Side-chain replacements in a minibinder against a SnoaL-like protein

The target was a SnoaL-like domain-containing protein from Acrocarpospora, possibly a single domain of it.

Target sequence: MDLHARYANAIDDGDAEAWARCFTPDGVLRTNRPLEVTGRLALRAFAESWIASRPGPSRHITWHHLVLEAELAGRCSAGLLVTTAEGVSMSYTAVYRDRFERVRAEWLLKERVVAIDRPERWER

Starting binder sequence: MSEEEIKEEINAIKFLIQKLDFIIEDIEKSGKISDKELKQLEFIYKMLKEAYKKLKKSSGDGVKKFLKELAKYIKEVKKVLEEEKKKR

This is the structural model for those sequences.
Amino acid sequence: MDLHARYANAIDDGDAEAWARCFTPDGVLRTNRPLEVTGRLALRAFAESWIASRPGPSRHITWHHLVLEAELAGRCSAGLLVTTAEGVSMSYTAVYRDRFERVRAEWLLKERVVAIDRPERWER
Amino acid sequence: MSEEEIKEEINAIKFLIQKLDFIIEDIEKSGKISDKELKQLEFIYKMLKEAYKKLKKSSGDGVKKFLKELAKYIKEVKKVLEEEKKKR
């Protein structure tokens, strides 16, 4: 799906604006630590903070995509690879649970819920 | 500033405050500020100041109480940053 690729490429390229535009204007990112980020301005700020604080070049990856087009919903597995001076490591794994909206011919995220596995180890 | 634009600024500030609260809690538990946390605090400080200016210039009395509380956060973060930079 083009949306998954646009999302991952934007954040890993450090393009917070392009990343935020993967969401609808009122789109929401939630994590299983009570973090909620609502709207493109807040989403852009989230991405800028994340990019500034990452320990090295990142690669967001997703797999096992399930898209229910009639319900405008999706699910996939997700992971974050990071390269540092010590090497490459998988920083976390997660499940994304998505709601979509179609705007003209584009698919955008209305909501992404990130269910990080063992969140006490990675998200602060 | 439109009502929609004000809501967007408030949502951005809410995110920044959530992140600030997590960082402060971690600092209290560890007793020190990591390099990563310092960069995060610098970013939050800059963004909160920018949001404050936008709301103050474009908003009437409707957000006055919110701005007063926001100013307290900004001042507190500035103090933490200045003290830590003297150490480094």

All structures and effects on binding described here were computed, and are plausible estimates rather than measurements.

The first variant, E9L+F15L, altered the binder's first helix. The starting design had no reliable placement on the target, so neither original residue had assignable contacts. The variant was predicted to bind more weakly. It also lacked a reliable placement, leaving the decline unexplained, and the starting design remained the incumbent, or best design so far.

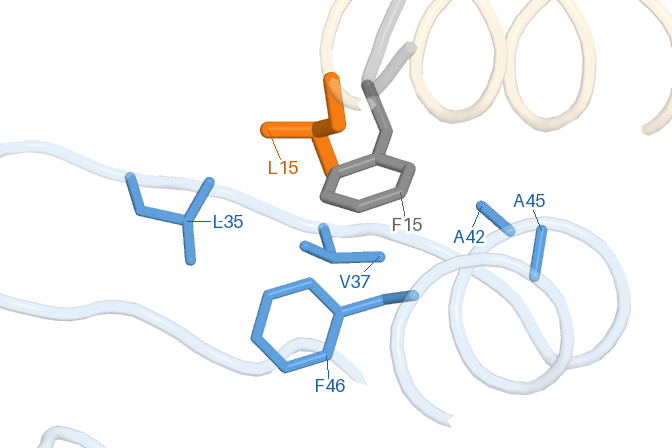
F15L near target Leu35, Val37 and Phe46, with the old side chain gray, the new one orange and target residues blue. Only one of the repeated predictions is pictured each time, with dashes for its possible hydrogen bonds; the discussion ignores those that don't recur across predictions.

Q40N shortened an amide side chain in the second helix, where Gln40 likewise had no assignable partner. Tighter binding was predicted, and this variant became the incumbent. Asn40 formed a hydrogen bond with target Ser49, which may have helped settle the binder in place.

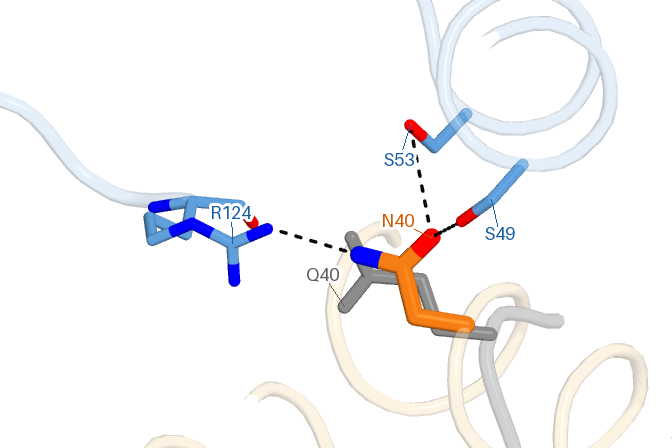
Q40N with target Ser49, Ser53 and Arg124.

F22V replaced a first-helix ring that lay against target Arg33 and Arg124. The variant was predicted to bind much more weakly and could not be placed reliably. Arginine offers a flat group and a hydrocarbon stem for packing, which valine was probably too short to reach.

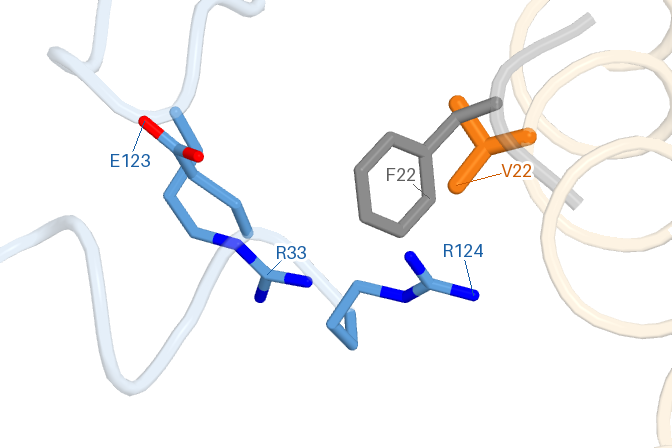
F22V with target Arg33 and Arg124.

K36D reversed a charge in the second helix, where Lys36 touched target Ser53 and Arg124 and hydrogen-bonded to the backbone of Glu123. Predicted binding weakened sharply, with no dependable binding mode left. Aspartate lacks lysine's reach and cannot donate that bond, either of which could have mattered.

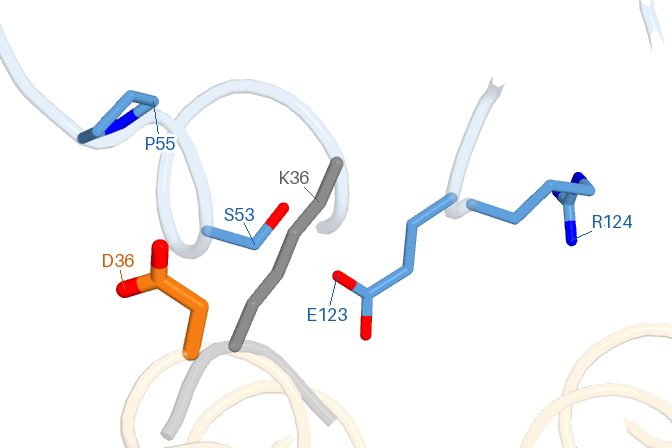
K36D, laid onto the earlier design's pose, with target Ser53, Glu123 and Arg124.

M47I changed a second-helix methionine that only grazed target Glu48. This variant was predicted to bind far more weakly, and its placement became uncertain. So marginal a contact did not explain the loss.

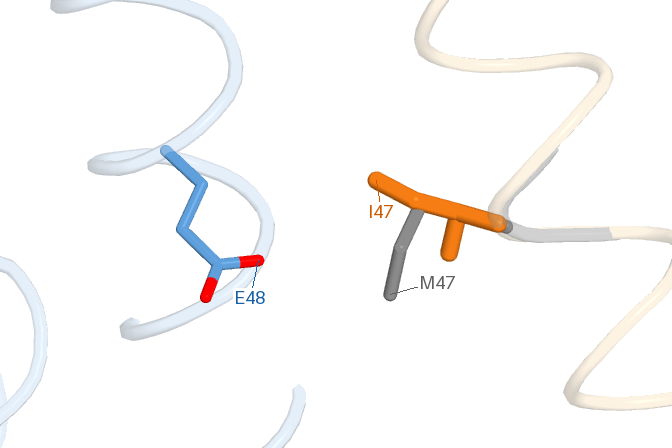
M47I, laid onto the earlier design's pose, with target Glu48.

In E8R+F22M, binder Glu8 had rested against target Leu41, and Phe22 against Arg33 and Arg124. Much weaker binding was predicted, without a settled arrangement of the chains. Either removing the ring or adding positive charge toward an arginine-rich site could have been responsible.

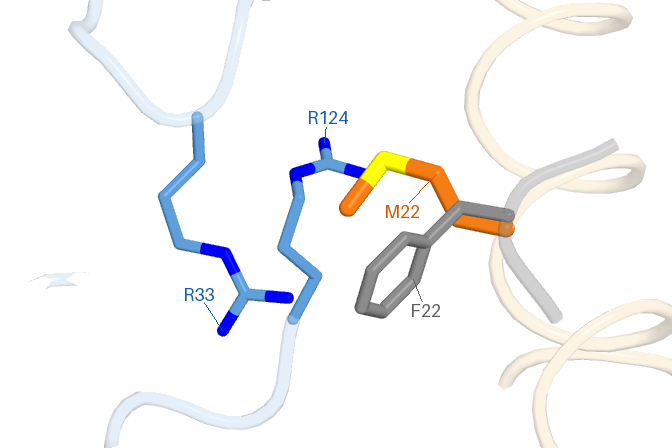
F22M, laid onto the earlier design's pose, with target Arg33 and Arg124.

E9G+F43L replaced Glu9, which touched target Leu41, and the second helix's Phe43, which covered target Ala45, Glu48 and Ser49. The pair was predicted to bind far more weakly and had no trustworthy placement. Glycine tends to destabilize helices and leucine covers less surface than phenylalanine, so both were plausible causes.

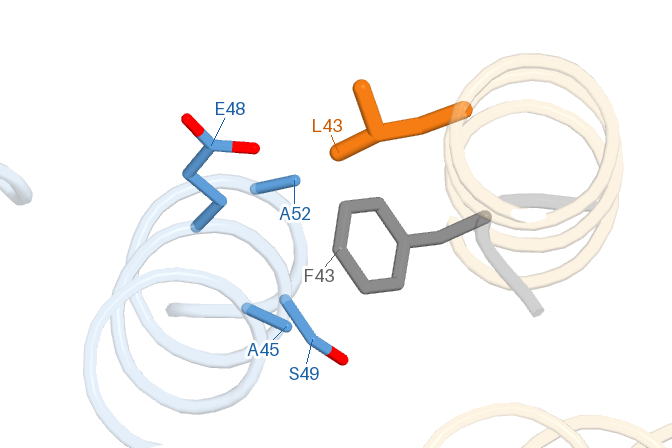
F43L with target Ala45, Glu48 and Ser49.

E8R+F22M+E37P combined the earlier replacements facing target Leu41, Arg33 and Arg124 with one at binder Glu37, which sat near the like-charged target Glu123. Predicted binding was much weaker, and the position of the binder was unresolved. Any relief from repulsion did not rescue the earlier pair, and proline may have distorted the second helix.

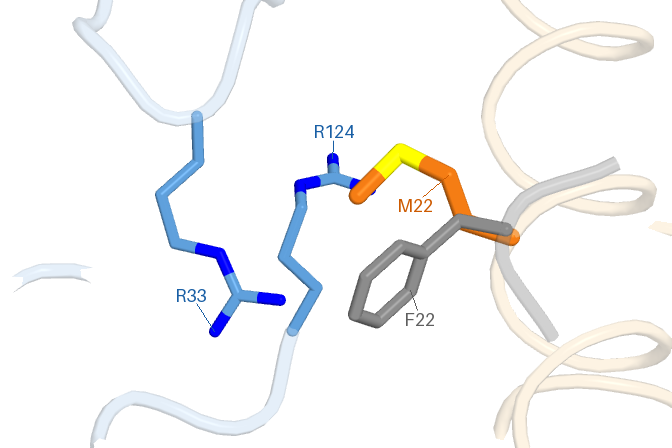
F22M from the triple replacement, laid onto the earlier design's pose, with target Arg33 and Arg124.

K19P replaced a first-helix lysine that hydrogen-bonded to target Ser49. The prediction was for far weaker binding, with no reliable placement. Proline lacks the backbone hydrogen needed in the middle of a helix, and probably disrupted it.

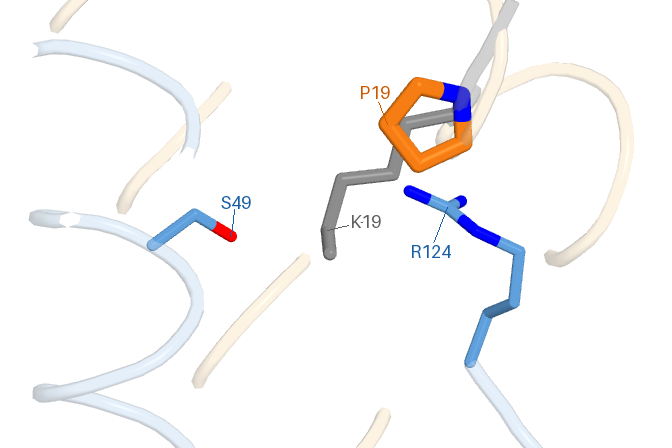
K19P, laid onto the earlier design's pose, with target Ser49 and Arg124.

F15Y added a hydroxyl to the binder ring lying against target Leu35, Val37, Ala45 and Phe46. The variant was predicted to bind much more tightly and became the incumbent. Tyr15 kept the same partners, while binder Asn40 lost its bond to target Ser49. The ring preserved the hydrophobic fit, but the contacts did not reveal why the hydroxyl helped.

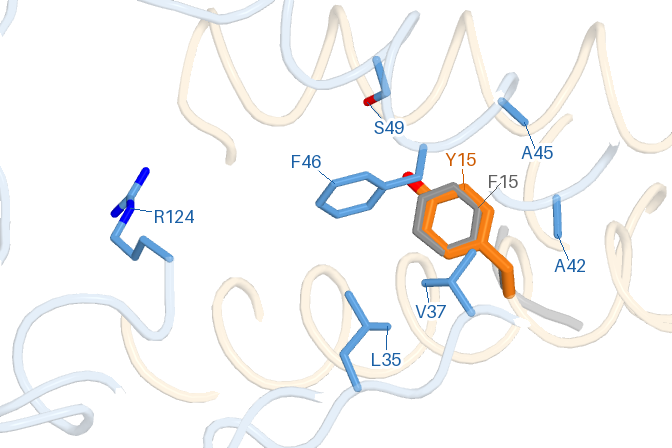
F15Y with target Leu35, Val37, Ala45 and Phe46.

K19E reversed the charge of Lys19, still hydrogen-bonded to target Ser49. Predicted binding tightened, and the replacement was carried forward. Glu19 formed a salt bridge with target Arg33, suggesting that an acid suited this positively charged loop better than lysine did.

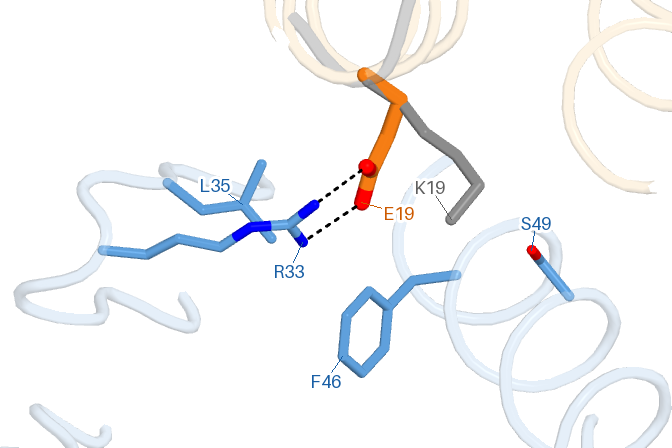
K19E with target Arg33 and Ser49.

K36Q neutralized Lys36, which now rested against target Ser53. The variant was predicted to bind far more weakly. Gln36 only brushed target Ala52 and Ser53, although binder Phe43 gained contact with Ala52. Looser packing at the end of this target helix may have been costly in this particular design.

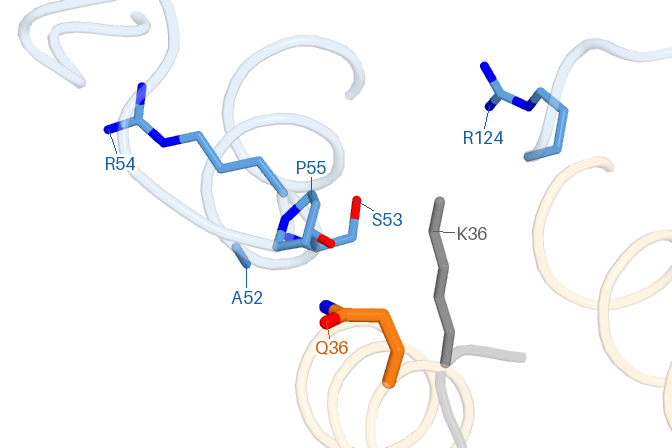
K36Q with target Ala52, Ser53 and Arg124.

E19Q+F43L altered both the glutamate paired with target Arg33 and the ring lying on target Ser49. A large drop in predicted binding followed, and the binder could no longer be placed reliably. Glutamine cannot form a salt bridge and leucine offers less surface, but their effects could not be separated.

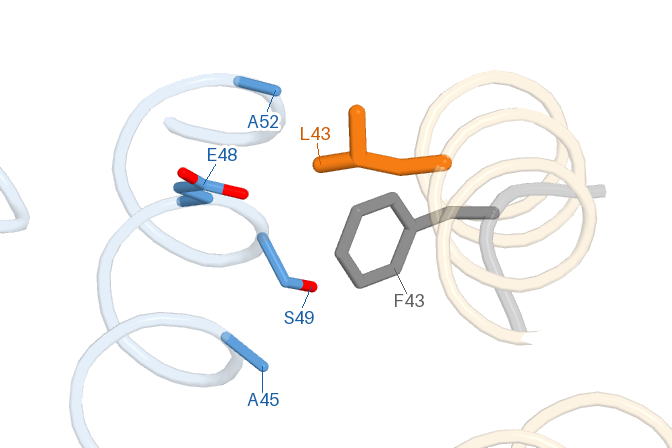
F43L with target Ala45, Glu48, Ser49 and Ala52.

F22I replaced the ring now touching target Arg33 and Pro34. This variant was predicted to bind more weakly. Ile22 met target Arg33 and Arg124, while binder Met47 gained target Ala45 and binder Asn11 lost target Thr38. As with valine, branching close to the backbone may have fitted the loop poorly.

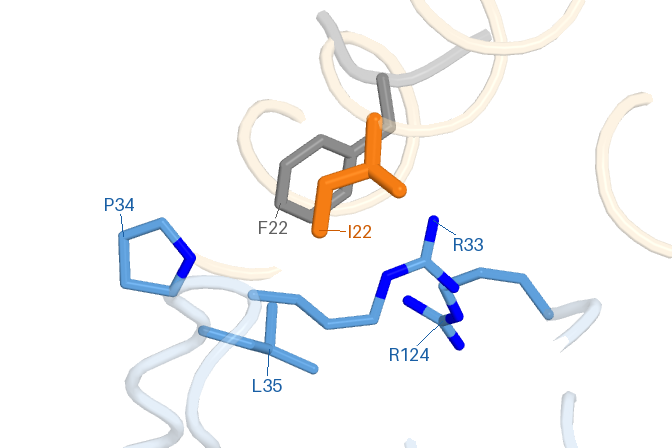
F22I with target Arg33, Pro34 and Arg124.

I27V+N40K changed Ile27, which had no consistent target contact, and Asn40, which skimmed target Ser49 and Ser53. Tighter binding was predicted, making this the incumbent. Val27 made no lasting contact, and Lys40 lay near the like-charged target Arg33. Binder Phe43 gained target Ala45, while binder Lys36 lost target Ser53. These mixed changes did not clearly explain the improvement.

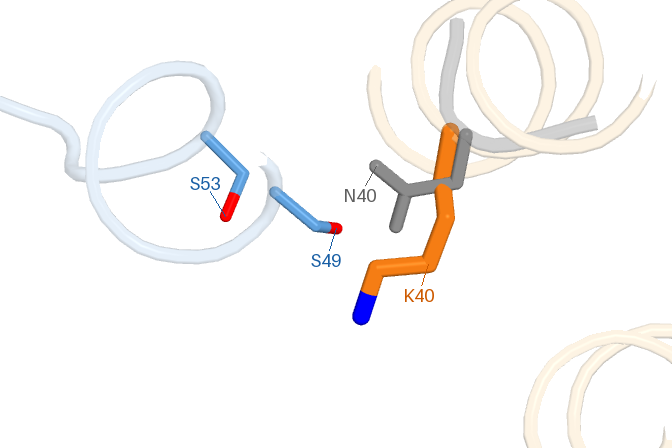
N40K with target Ser49 and Ser53.

In A12V+S30N+L48M, binder Ala12 had contacted target Leu41 and Ala42, Ser30 had grazed target Arg124, and Leu48 had no regular partner. The variant was predicted to bind more tightly, and all three replacements were retained. Val12 kept both partners, whereas Asn30 and Met48 made no persistent contact. Valine may have filled the hydrophobic contact better, though its contribution was not isolated.

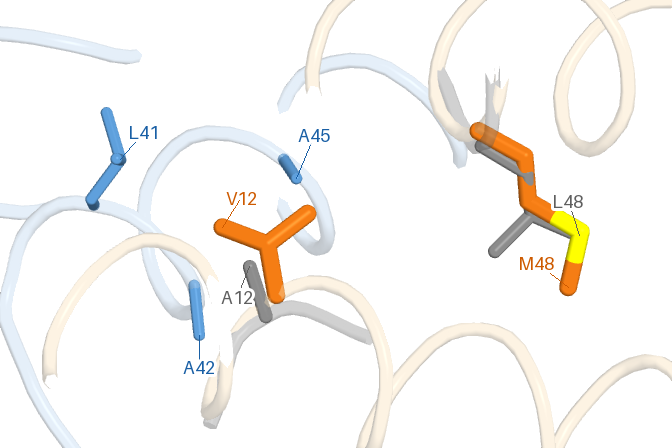
A12V and L48M with target Leu41, Ala42 and Ala45.

V12F enlarged the side chain facing target Leu41 and Ala42. Predicted binding became much weaker. Phe12 additionally reached target Ala45, binder Tyr15 gained target Ala42, and binder Lys40 hydrogen-bonded to target Ser49, but binder Phe43 lost contact with that serine. Despite the added contacts, the bulky ring probably shifted the binder out of its better fit.

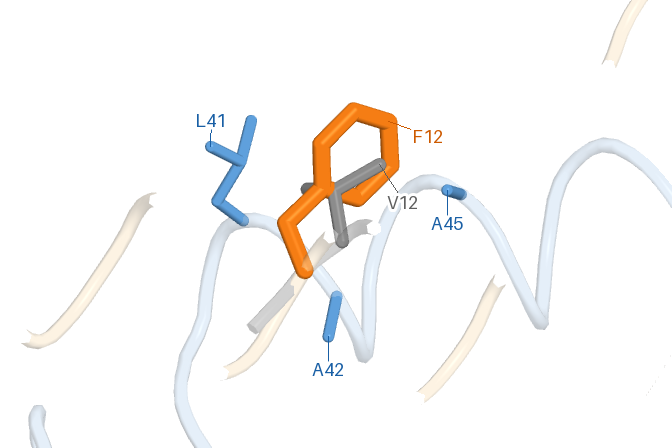
V12F with target Leu41, Ala42 and Ala45.

F22L+K36Q+E69K replaced Phe22, then against target Arg33 and Leu35, Lys36, then bonded to the backbone of target Arg124, and the third helix's Glu69, which had no steady partner. Predicted binding was essentially unchanged, and the incumbent stood. Leu22 kept only Arg33, Gln36 lay against target Ser53 and hydrogen-bonded to its backbone, and Lys69 made no lasting contact. Binder Lys39 and Lys40 also gained Ser53, and Phe43 gained target Ala52. This closer packing may have offset the losses, and could explain why K36Q was tolerated here but not earlier.

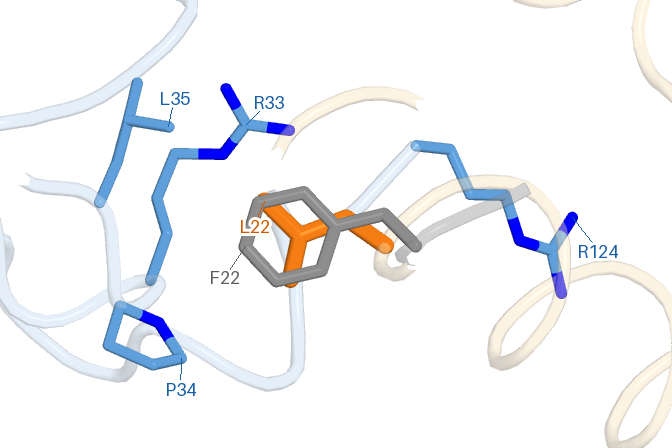
F22L with target Arg33, Leu35 and Arg124.

Y15L replaced the binder ring spanning target Leu35, Val37, Ala45 and Phe46. The variant was predicted to bind more weakly. Leu15 lost Leu35, and binder Asn11 lost target Thr38, although binder Lys36 and Lys40 gained target Ser53 and Met47 gained Ala45. Leucine was probably too small to cover both the strand and the helix of the target.

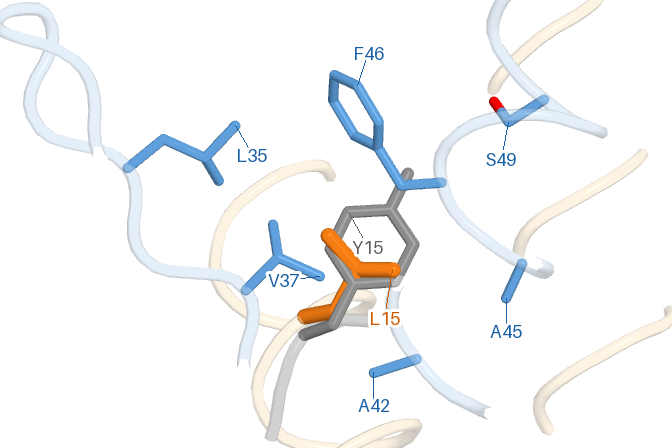
Y15L with target Leu35, Val37, Ala45 and Phe46.

The best design overall was the incumbent established by A12V+S30N+L48M, which also carried F15Y, K19E, I27V and N40K. It was predicted to bind far more tightly than the starting design, with a confidently modelled interface.

Final binder sequence: MSEEEIKEEINVIKYLIQELDFIIEDVEKNGKISDKELKKLEFIYKMMKEAYKKLKKSSGDGVKKFLKELAKYIKEVKKVLEEEKKKR

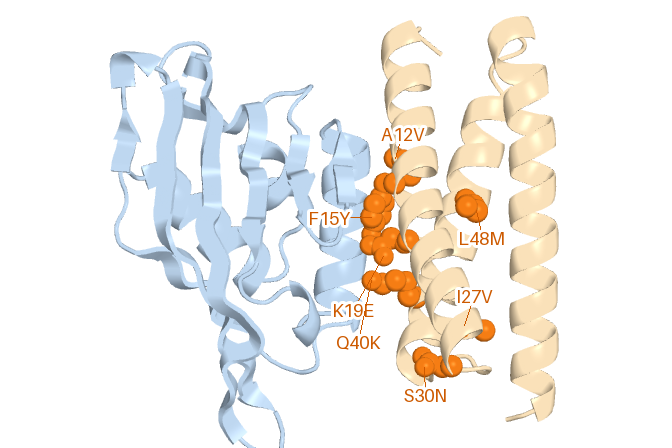
The final complex, with the target pale blue, the binder pale orange and side chains differing from the start as orange spheres.

The predictions favored an interface carried mainly by the binder's first helix. At position 15, tyrosine was preferred to phenylalanine or leucine across target Leu35, Val37, Ala45 and Phe46. A small hydrophobic residue suited position 12 against target Leu41 and Ala42. Phenylalanine suited position 22 beside target Arg33 and Leu35, with leucine tolerated in one combination. Glutamate was favored at position 19, although its salt bridge to target Arg33 was not among the final contacts. Binder Glu8 and Glu9 touched target Leu41, Asn11 met Thr38, and Gln18 lay against Leu35 and Glu36, bonding to the latter's backbone, but none was tested alone.

In the second helix, the predictions favored a long hydrogen-bond donor at position 36, where lysine reached the backbone of target Arg124 and glutamine's effect depended on context. They also supported keeping Met47, and keeping Phe43 over target Glu48 and Ser49, although Phe43 was only replaced in combinations. They disfavored helix-breaking residues, a bulky ring at position 12, valine or isoleucine at 22, and aspartate at 36.